Side-chain swaps in a nanobody against a Bacteroidota transcriptional regulator

The target, a transcriptional regulator from Bacteroidota: MNTSHKPRTMTSTDNHRSCFDWGSNMQVIRKRNGEIAMTKSELVRFFGVTWRKLNYRLQTIMKSSNLHPDERCAGEEPVFINGQLKGYAPLYPLSIIIALSFLLSSTEAYLFRKYISRKLQTEAAIVTPIFLLGNTKN

The starting nanobody, numbered sequentially along its chain: QVQLQESGGGLVQAGGSLRLSCAASGYTFGIEYMGWYRQAPGKEREFVAAIYWDGNTEYADSVKGRFTISRDNAKNTVYLQMNSLKPEDTAVYYCAAQLISSGVEKYWGQGTQVTVSS

Co-folded model of the target and the binder:
């Protein structure tokens, strides 16, 4: 993708990636801009499960022979502890997040599955009325 | 390459205590997770206890209230204090670690034998 040559400005931190979070009344919201990409730490908090449960299910997904290479990772993010770089946490793309939601039994996972299903049904309905209106004016 | 060195195993009478140690070395990335698993002869390896980089802990139900996991961040060493030991706790105890950068991959120690006699 792009290799940045610019000096560090503050305009880019909000556009690096987006993630899911919880809003009022346990509604799924999307924070920041960019493509969905979430760390394991963010997924633990979002799905309301332990690190061990999340890691076990993620491992199950990563062993699947039907994943293409670009489905396994959406990049990485540096992790700093007390100002020192401690490593680069993998970022997981939307497809992995959806797969996790079907392997977890938390209330958060259930609500996320409902949210995704509604989003897909709502997106399909938007296109039809425009085409029907255009066709009838002749 | 991460290397994990367990110590502290041995023979102990029921009701007794042992303290296991696991020191991590040979890594360039921070440790996300360290913990203990155990395996009795003829059984699957099972989870015992874990401590995460943020200080949170997790325990198997069979050891809650008897075992305590702790960490010395300066030494990258985790400890498992095992109290009120029972014959059912007899197993090889394995240290496991996961790095921030390793995704789902775990690293394992060689194991230390704990034998609890009645």

All structures and binding changes described here were computed, not measured in the lab.

The first candidate applied Phe29Asp + Glu58Pro + Gly103Ser to the starting nanobody, which served as the reference. Phe29 in CDR1 lay against the target's Lys86, Gly87 and Tyr88. Glu58 in CDR2 touched target Thr50 and formed a salt bridge with Arg52, while the backbone of Gly103 in CDR3 hydrogen-bonded to target Lys40. Predicted binding was greatly reduced, and no reliable pose emerged. Proline cannot form that salt bridge, but any of the swaps may have contributed.

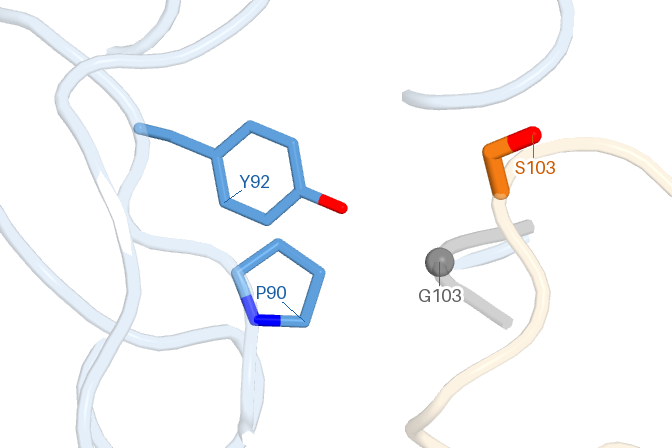
Gly103Ser laid onto the reference pose near target Pro90 and Tyr92, with the old residue gray, the new one orange and the target's residues blue. In every panel, a dashed line is a polar contact in that particular model; the discussion ignores those that don't recur across predictions.

Trp53Met changed a CDR2 residue that only grazed the target's Trp51 and Ile81. The candidate scored level with the reference, which was retained. Met53 still brushed target Trp51, and the binder's Val104 lost its packing against target Asn55. The indole ring was apparently contributing little.

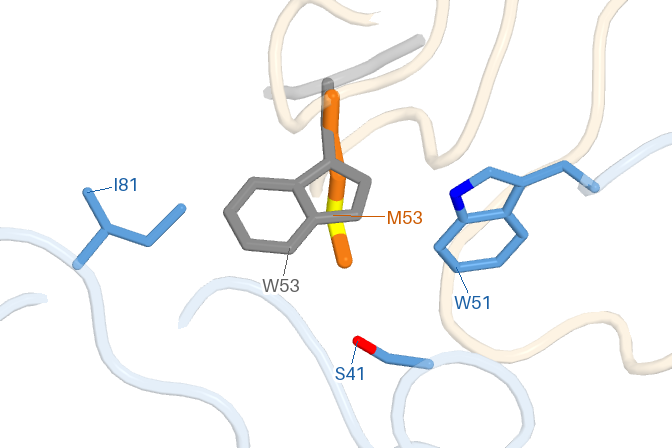
Trp53Met with target Ser41, Trp51 and Ile81.

In Glu32Asp + Tyr52Trp, both original residues rested on the target's Trp51, and Glu32 in CDR1 also formed a salt bridge with target Lys40. The pair is expected to reduce affinity sharply. The binder could not be placed with confidence. A shorter acid may have fallen short of the lysine, or the larger ring may have crowded the target's tryptophan.

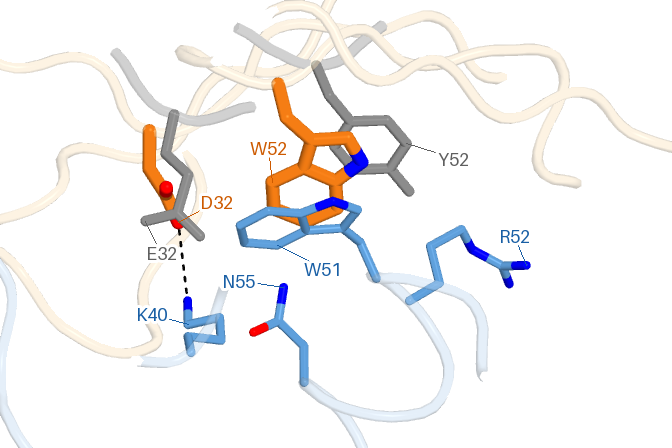
Glu32Asp + Tyr52Trp with target Lys40, Trp51, Arg52 and Asn55.

Phe29Tyr + Trp53Leu + Ser101Pro altered all three CDRs. Phe29 covered the target strand from Lys86 to Tyr88, Trp53 made only glancing contacts, and Ser101 hydrogen-bonded to the backbone of target Tyr88. This candidate underperformed badly in silico and had no dependable pose. Proline lacks a hydroxyl and restricts the backbone, so it may have disturbed CDR3, though it was not tested alone.

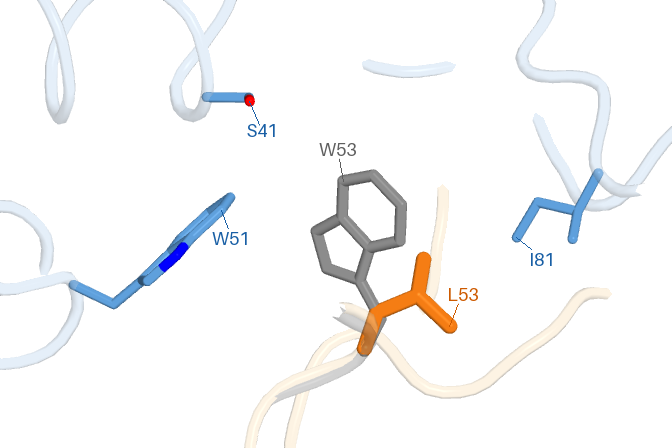
Trp53Leu laid onto the reference pose near target Ser41, Trp51 and Ile81.

Next came Gly30Trp + Glu58Tyr + Lys106Tyr. Gly30 made a backbone-to-backbone hydrogen bond with the target's Lys86, Glu58 paired with target Arg52, and Lys106 just reached target Asn55. The combination was predicted to be very harmful, leaving the binding mode unresolved. Bulk at position 30 could obstruct the close approach of the two backbones, and tyrosine at 58 offers no charge to the arginine.

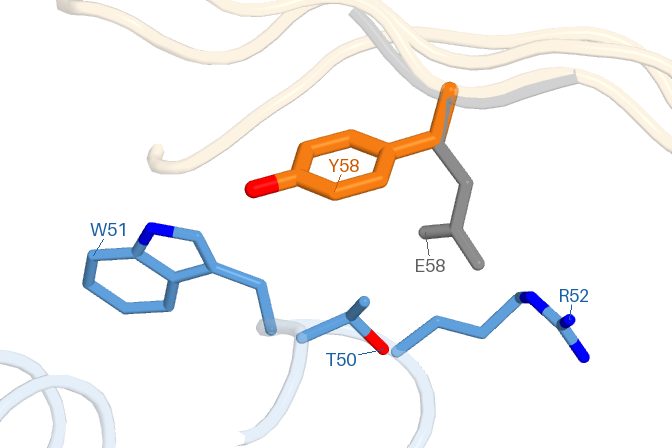
Glu58Tyr laid onto the reference pose near target Thr50, Trp51 and Arg52.

Gln98Leu + Ile100Ala + Ser101Asn lay entirely within CDR3. Gln98 hydrogen-bonded to the target's Asn55 and Ser101 to the backbone of target Tyr88, while Ile100 nestled against target Val79, Lys86, Gly87 and Ala89. The candidate scored far below the reference, with no credible complex. Leucine's side chain cannot hydrogen-bond and alanine covers much less surface than isoleucine, so the loop may have lost two holds at once.

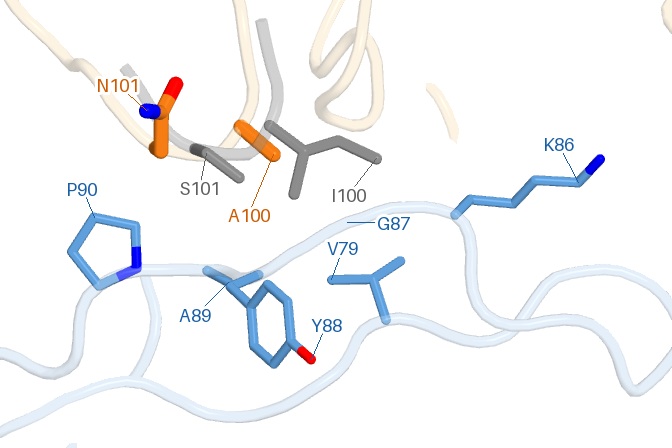
Ile100Ala + Ser101Asn with target Val79 and Lys86 through Pro90.

Glu58Leu + Val104Thr replaced the acidic partner of the target's Arg52 and a CDR3 valine that sat against target Asn55, Leu58 and Gln59. A large loss of affinity was predicted, and the pose was uncertain. Leucine removed the charge, while threonine kept valine's shape but brought a hydroxyl toward the target's leucine. Either could explain the result.

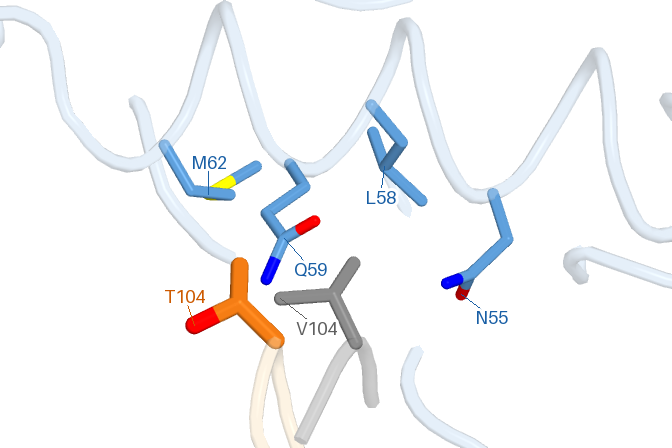
Val104Thr laid onto the reference pose near target Asn55, Leu58, Gln59 and Met62.

Phe29Leu + Ile100Leu + Val104Arg involved three hydrophobic residues. Phe29 and Ile100 shared the target strand around Lys86 and Gly87, and Val104 met the target helix bearing Leu58. Predicted binding fell steeply, and no trustworthy arrangement was found. Arginine is long and charged for a spot that held a valine, and even leucine branches differently from isoleucine, but the effects could not be separated.

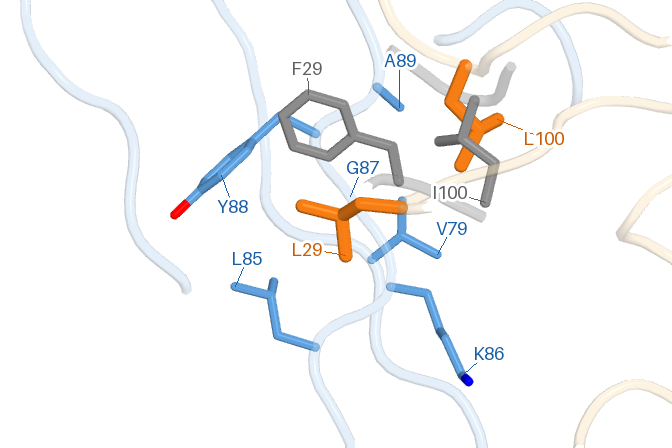
Ile100Leu + Phe29Leu with target Val79 and Leu85 through Ala89.

Tyr52Asp was a single swap at the CDR2 residue lying against the target's Trp51. It is expected to enhance affinity, and the candidate became the reference. Asp52 kept that contact, the binder's Tyr33 joined it on the tryptophan, and Glu58 gained a hydrogen bond to target Thr50, although Val104 no longer packed against target Asn55. The smaller side chain probably let its neighbors settle closer, which would also fit the earlier loss by a candidate carrying tryptophan here.

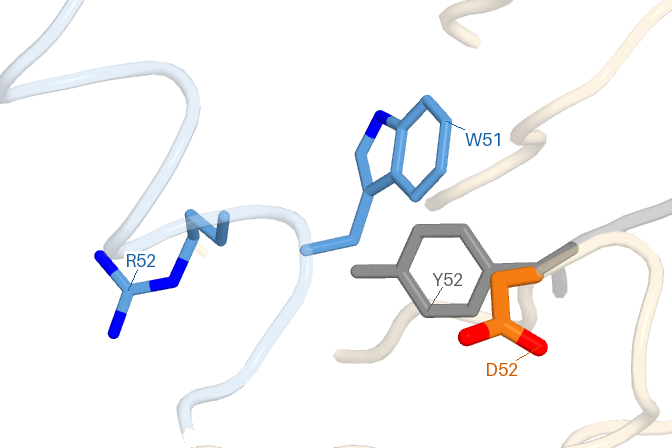
Tyr52Asp with target Trp51 and Arg52.

Gln98Glu exchanged an amide for an acid at a residue that now hydrogen-bonded to both Trp51 and Asn55 of the target. The candidate scored well below the reference by a wide margin and yielded no reliable pose. Glutamine both donates and accepts hydrogen bonds, whereas charged glutamate only accepts them and is costly to bury. This site seemed to need a neutral polar group.

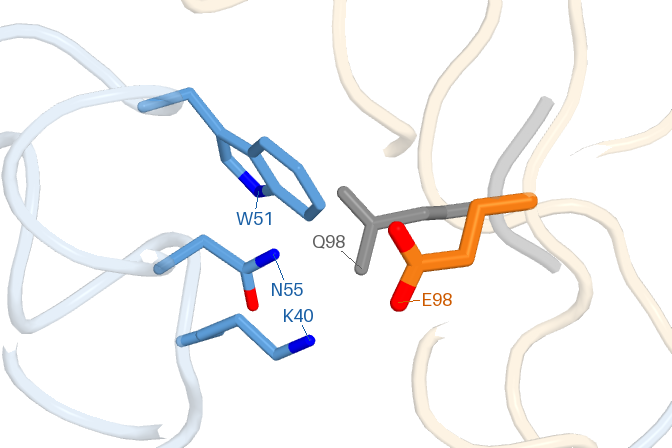
Gln98Glu with target Lys40, Trp51 and Asn55.

Val104Pro acted on a residue whose backbone hydrogen-bonded to the target's Asn55 and whose side chain touched target Leu58 and Gln59. The swap was predicted to be severely harmful, and the complex could not be modelled with confidence. Proline has no backbone NH and limits the shapes a loop can take, so it may have spoiled both the hydrogen bond and the packing.

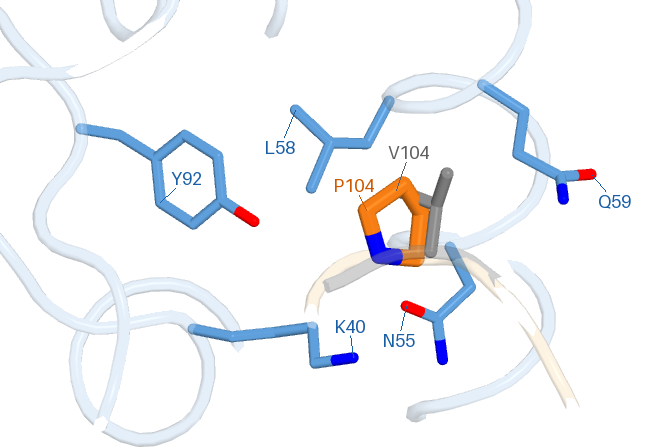
Val104Pro with target Lys40, Asn55, Leu58, Gln59 and Tyr92.

Phe29Ser + Trp53Tyr + Glu105Asp followed. In the reference, Phe29 leaned on the target's Lys86 and Gly87, Trp53 rested on target Ile81, and Glu105 skimmed target Gln59. Predicted binding was improved, and all three swaps were carried forward. Ser29 only brushed its partners, Tyr53 stayed on target Ile81, and Asp105 made no lasting contact. These contacts did not explain the gain, but they suggested that the ring at position 29 was dispensable.

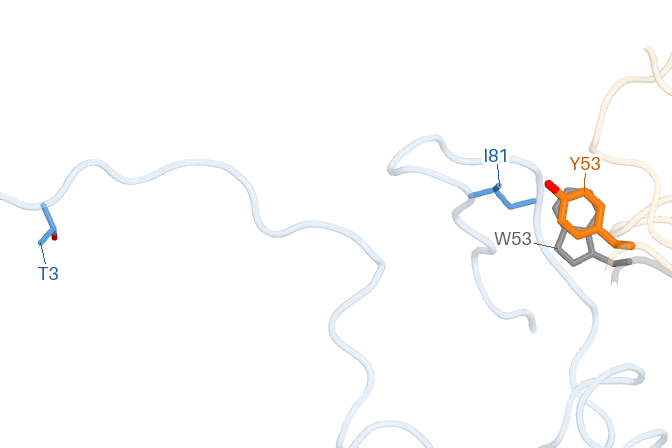
Trp53Tyr with target Thr3 and Ile81.

Tyr33Lys changed the CDR1 residue that had come to lie against the target's Trp51. It is expected to reduce affinity greatly, and no convincing pose was obtained. A flexible, charged chain is probably a poor substitute for a flat ring against tryptophan, and the nearby target Arg52 may have repelled it.

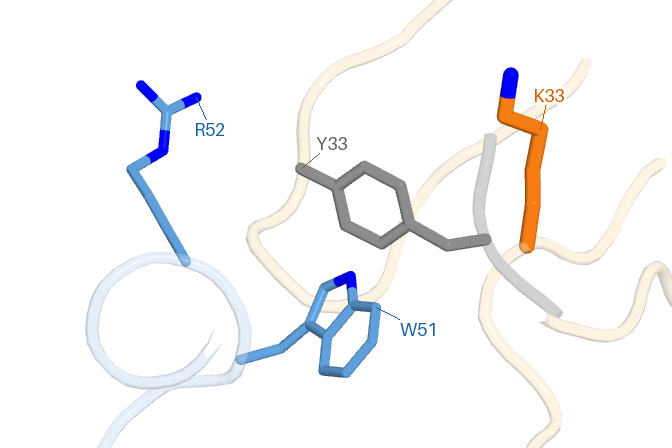
Tyr33Lys with target Trp51 and Arg52.

Gln98Thr + Ile100Tyr + Val104Tyr returned to CDR3. Gln98 hydrogen-bonded to the target's Trp51 and Asn55, Ile100 contacted target Val79 and Lys86 through Ala89, and Val104 held target Asn55, Leu58 and Gln59. The candidate underperformed in silico and was set aside.

The binder shifted on the target. Thr98 touched target Trp51 without either hydrogen bond, Tyr100 traded target Lys86 and Gly87 for Pro90, and Tyr104 kept only target Gln59. The binder's Glu32 gained packing and a salt bridge with target Lys40, and Asp52 a hydrogen bond to target Ser41. However, Tyr53 left target Ile81 and Gly103 lost its bond to target Lys40. The two larger rings may have displaced the loop, while threonine was probably too short to stand in for glutamine.

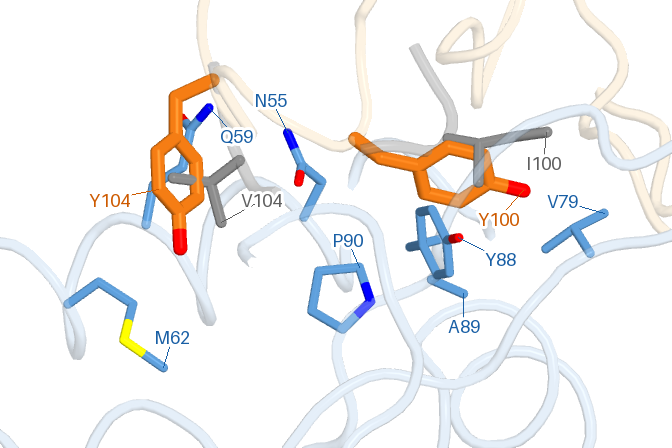
Ile100Tyr + Val104Tyr with target Asn55, Gln59, Met62, Val79, Tyr88, Ala89 and Pro90.

Tyr53Phe + Thr57Lys lay within CDR2, where Tyr53 rested on the target's Ile81 and Thr57 had no consistent partner. The candidate outperformed the reference in silico and replaced it. Phe53 now packed against target Ser41, Val44, Arg45 and Trp51, and the binder's Asp54 gained a salt bridge with target Arg45. Losing the hydroxyl may have let the ring settle into this partly hydrophobic site. Lys57 made no steady contact, but an indirect contribution could not be excluded.

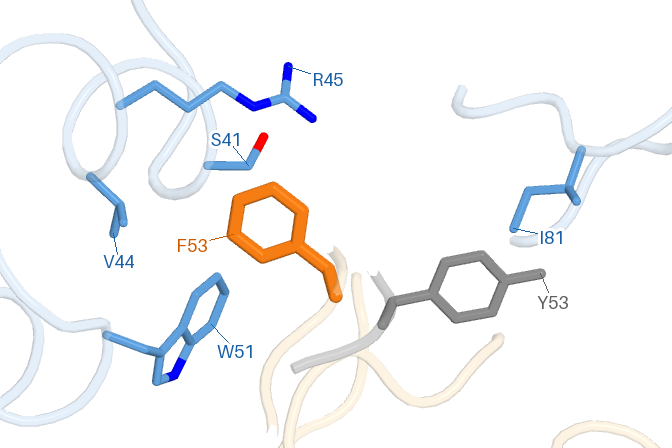
Tyr53Phe with target Ser41, Val44, Arg45, Trp51 and Ile81.

That candidate was the best overall, differing from the start by Phe29Ser + Tyr52Asp + Trp53Phe + Thr57Lys + Glu105Asp. It scored far above the starting nanobody, although its predicted interface was only moderately confident.

Its sequence: QVQLQESGGGLVQAGGSLRLSCAASGYTSGIEYMGWYRQAPGKEREFVAAIDFDGNKEYADSVKGRFTISRDNAKNTVYLQMNSLKPEDTAVYYCAAQLISSGVDKYWGQGTQVTVSS

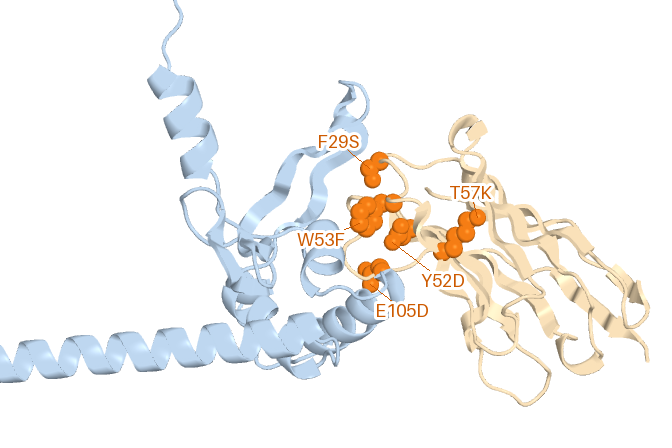
The whole final complex, with the target pale blue, the binder pale orange and the side chains that differ from the start as orange spheres.

The predictions favored a binder built around the target's Trp51, with Glu32, Tyr33, a small Asp52 and Phe53 packed against it, and the neutral amide of Gln98 hydrogen-bonded to it and to target Asn55. They also favored acids facing the target's arginines: Asp54 for Arg45, and Glu58 for Arg52, which framework Phe47 also touched. In CDR3, compact branched hydrophobic residues fared best, with Ile100 on the target strands at Val79 and Lys86 through Ala89, and Val104 on target Leu58 and Gln59. The backbones of Gly30, Gly103 and Val104 supplied hydrogen bonds to target Lys86, Lys40 and Asn55, respectively.

The clearest swaps to avoid, each predicted to be very harmful on its own, were lysine at binder position 33, glutamate at 98 and proline at 104. The predictions also disfavored removing the acid at 58, replacing either glycine and adding bulk at 100 and 104, though that evidence came only from combined swaps.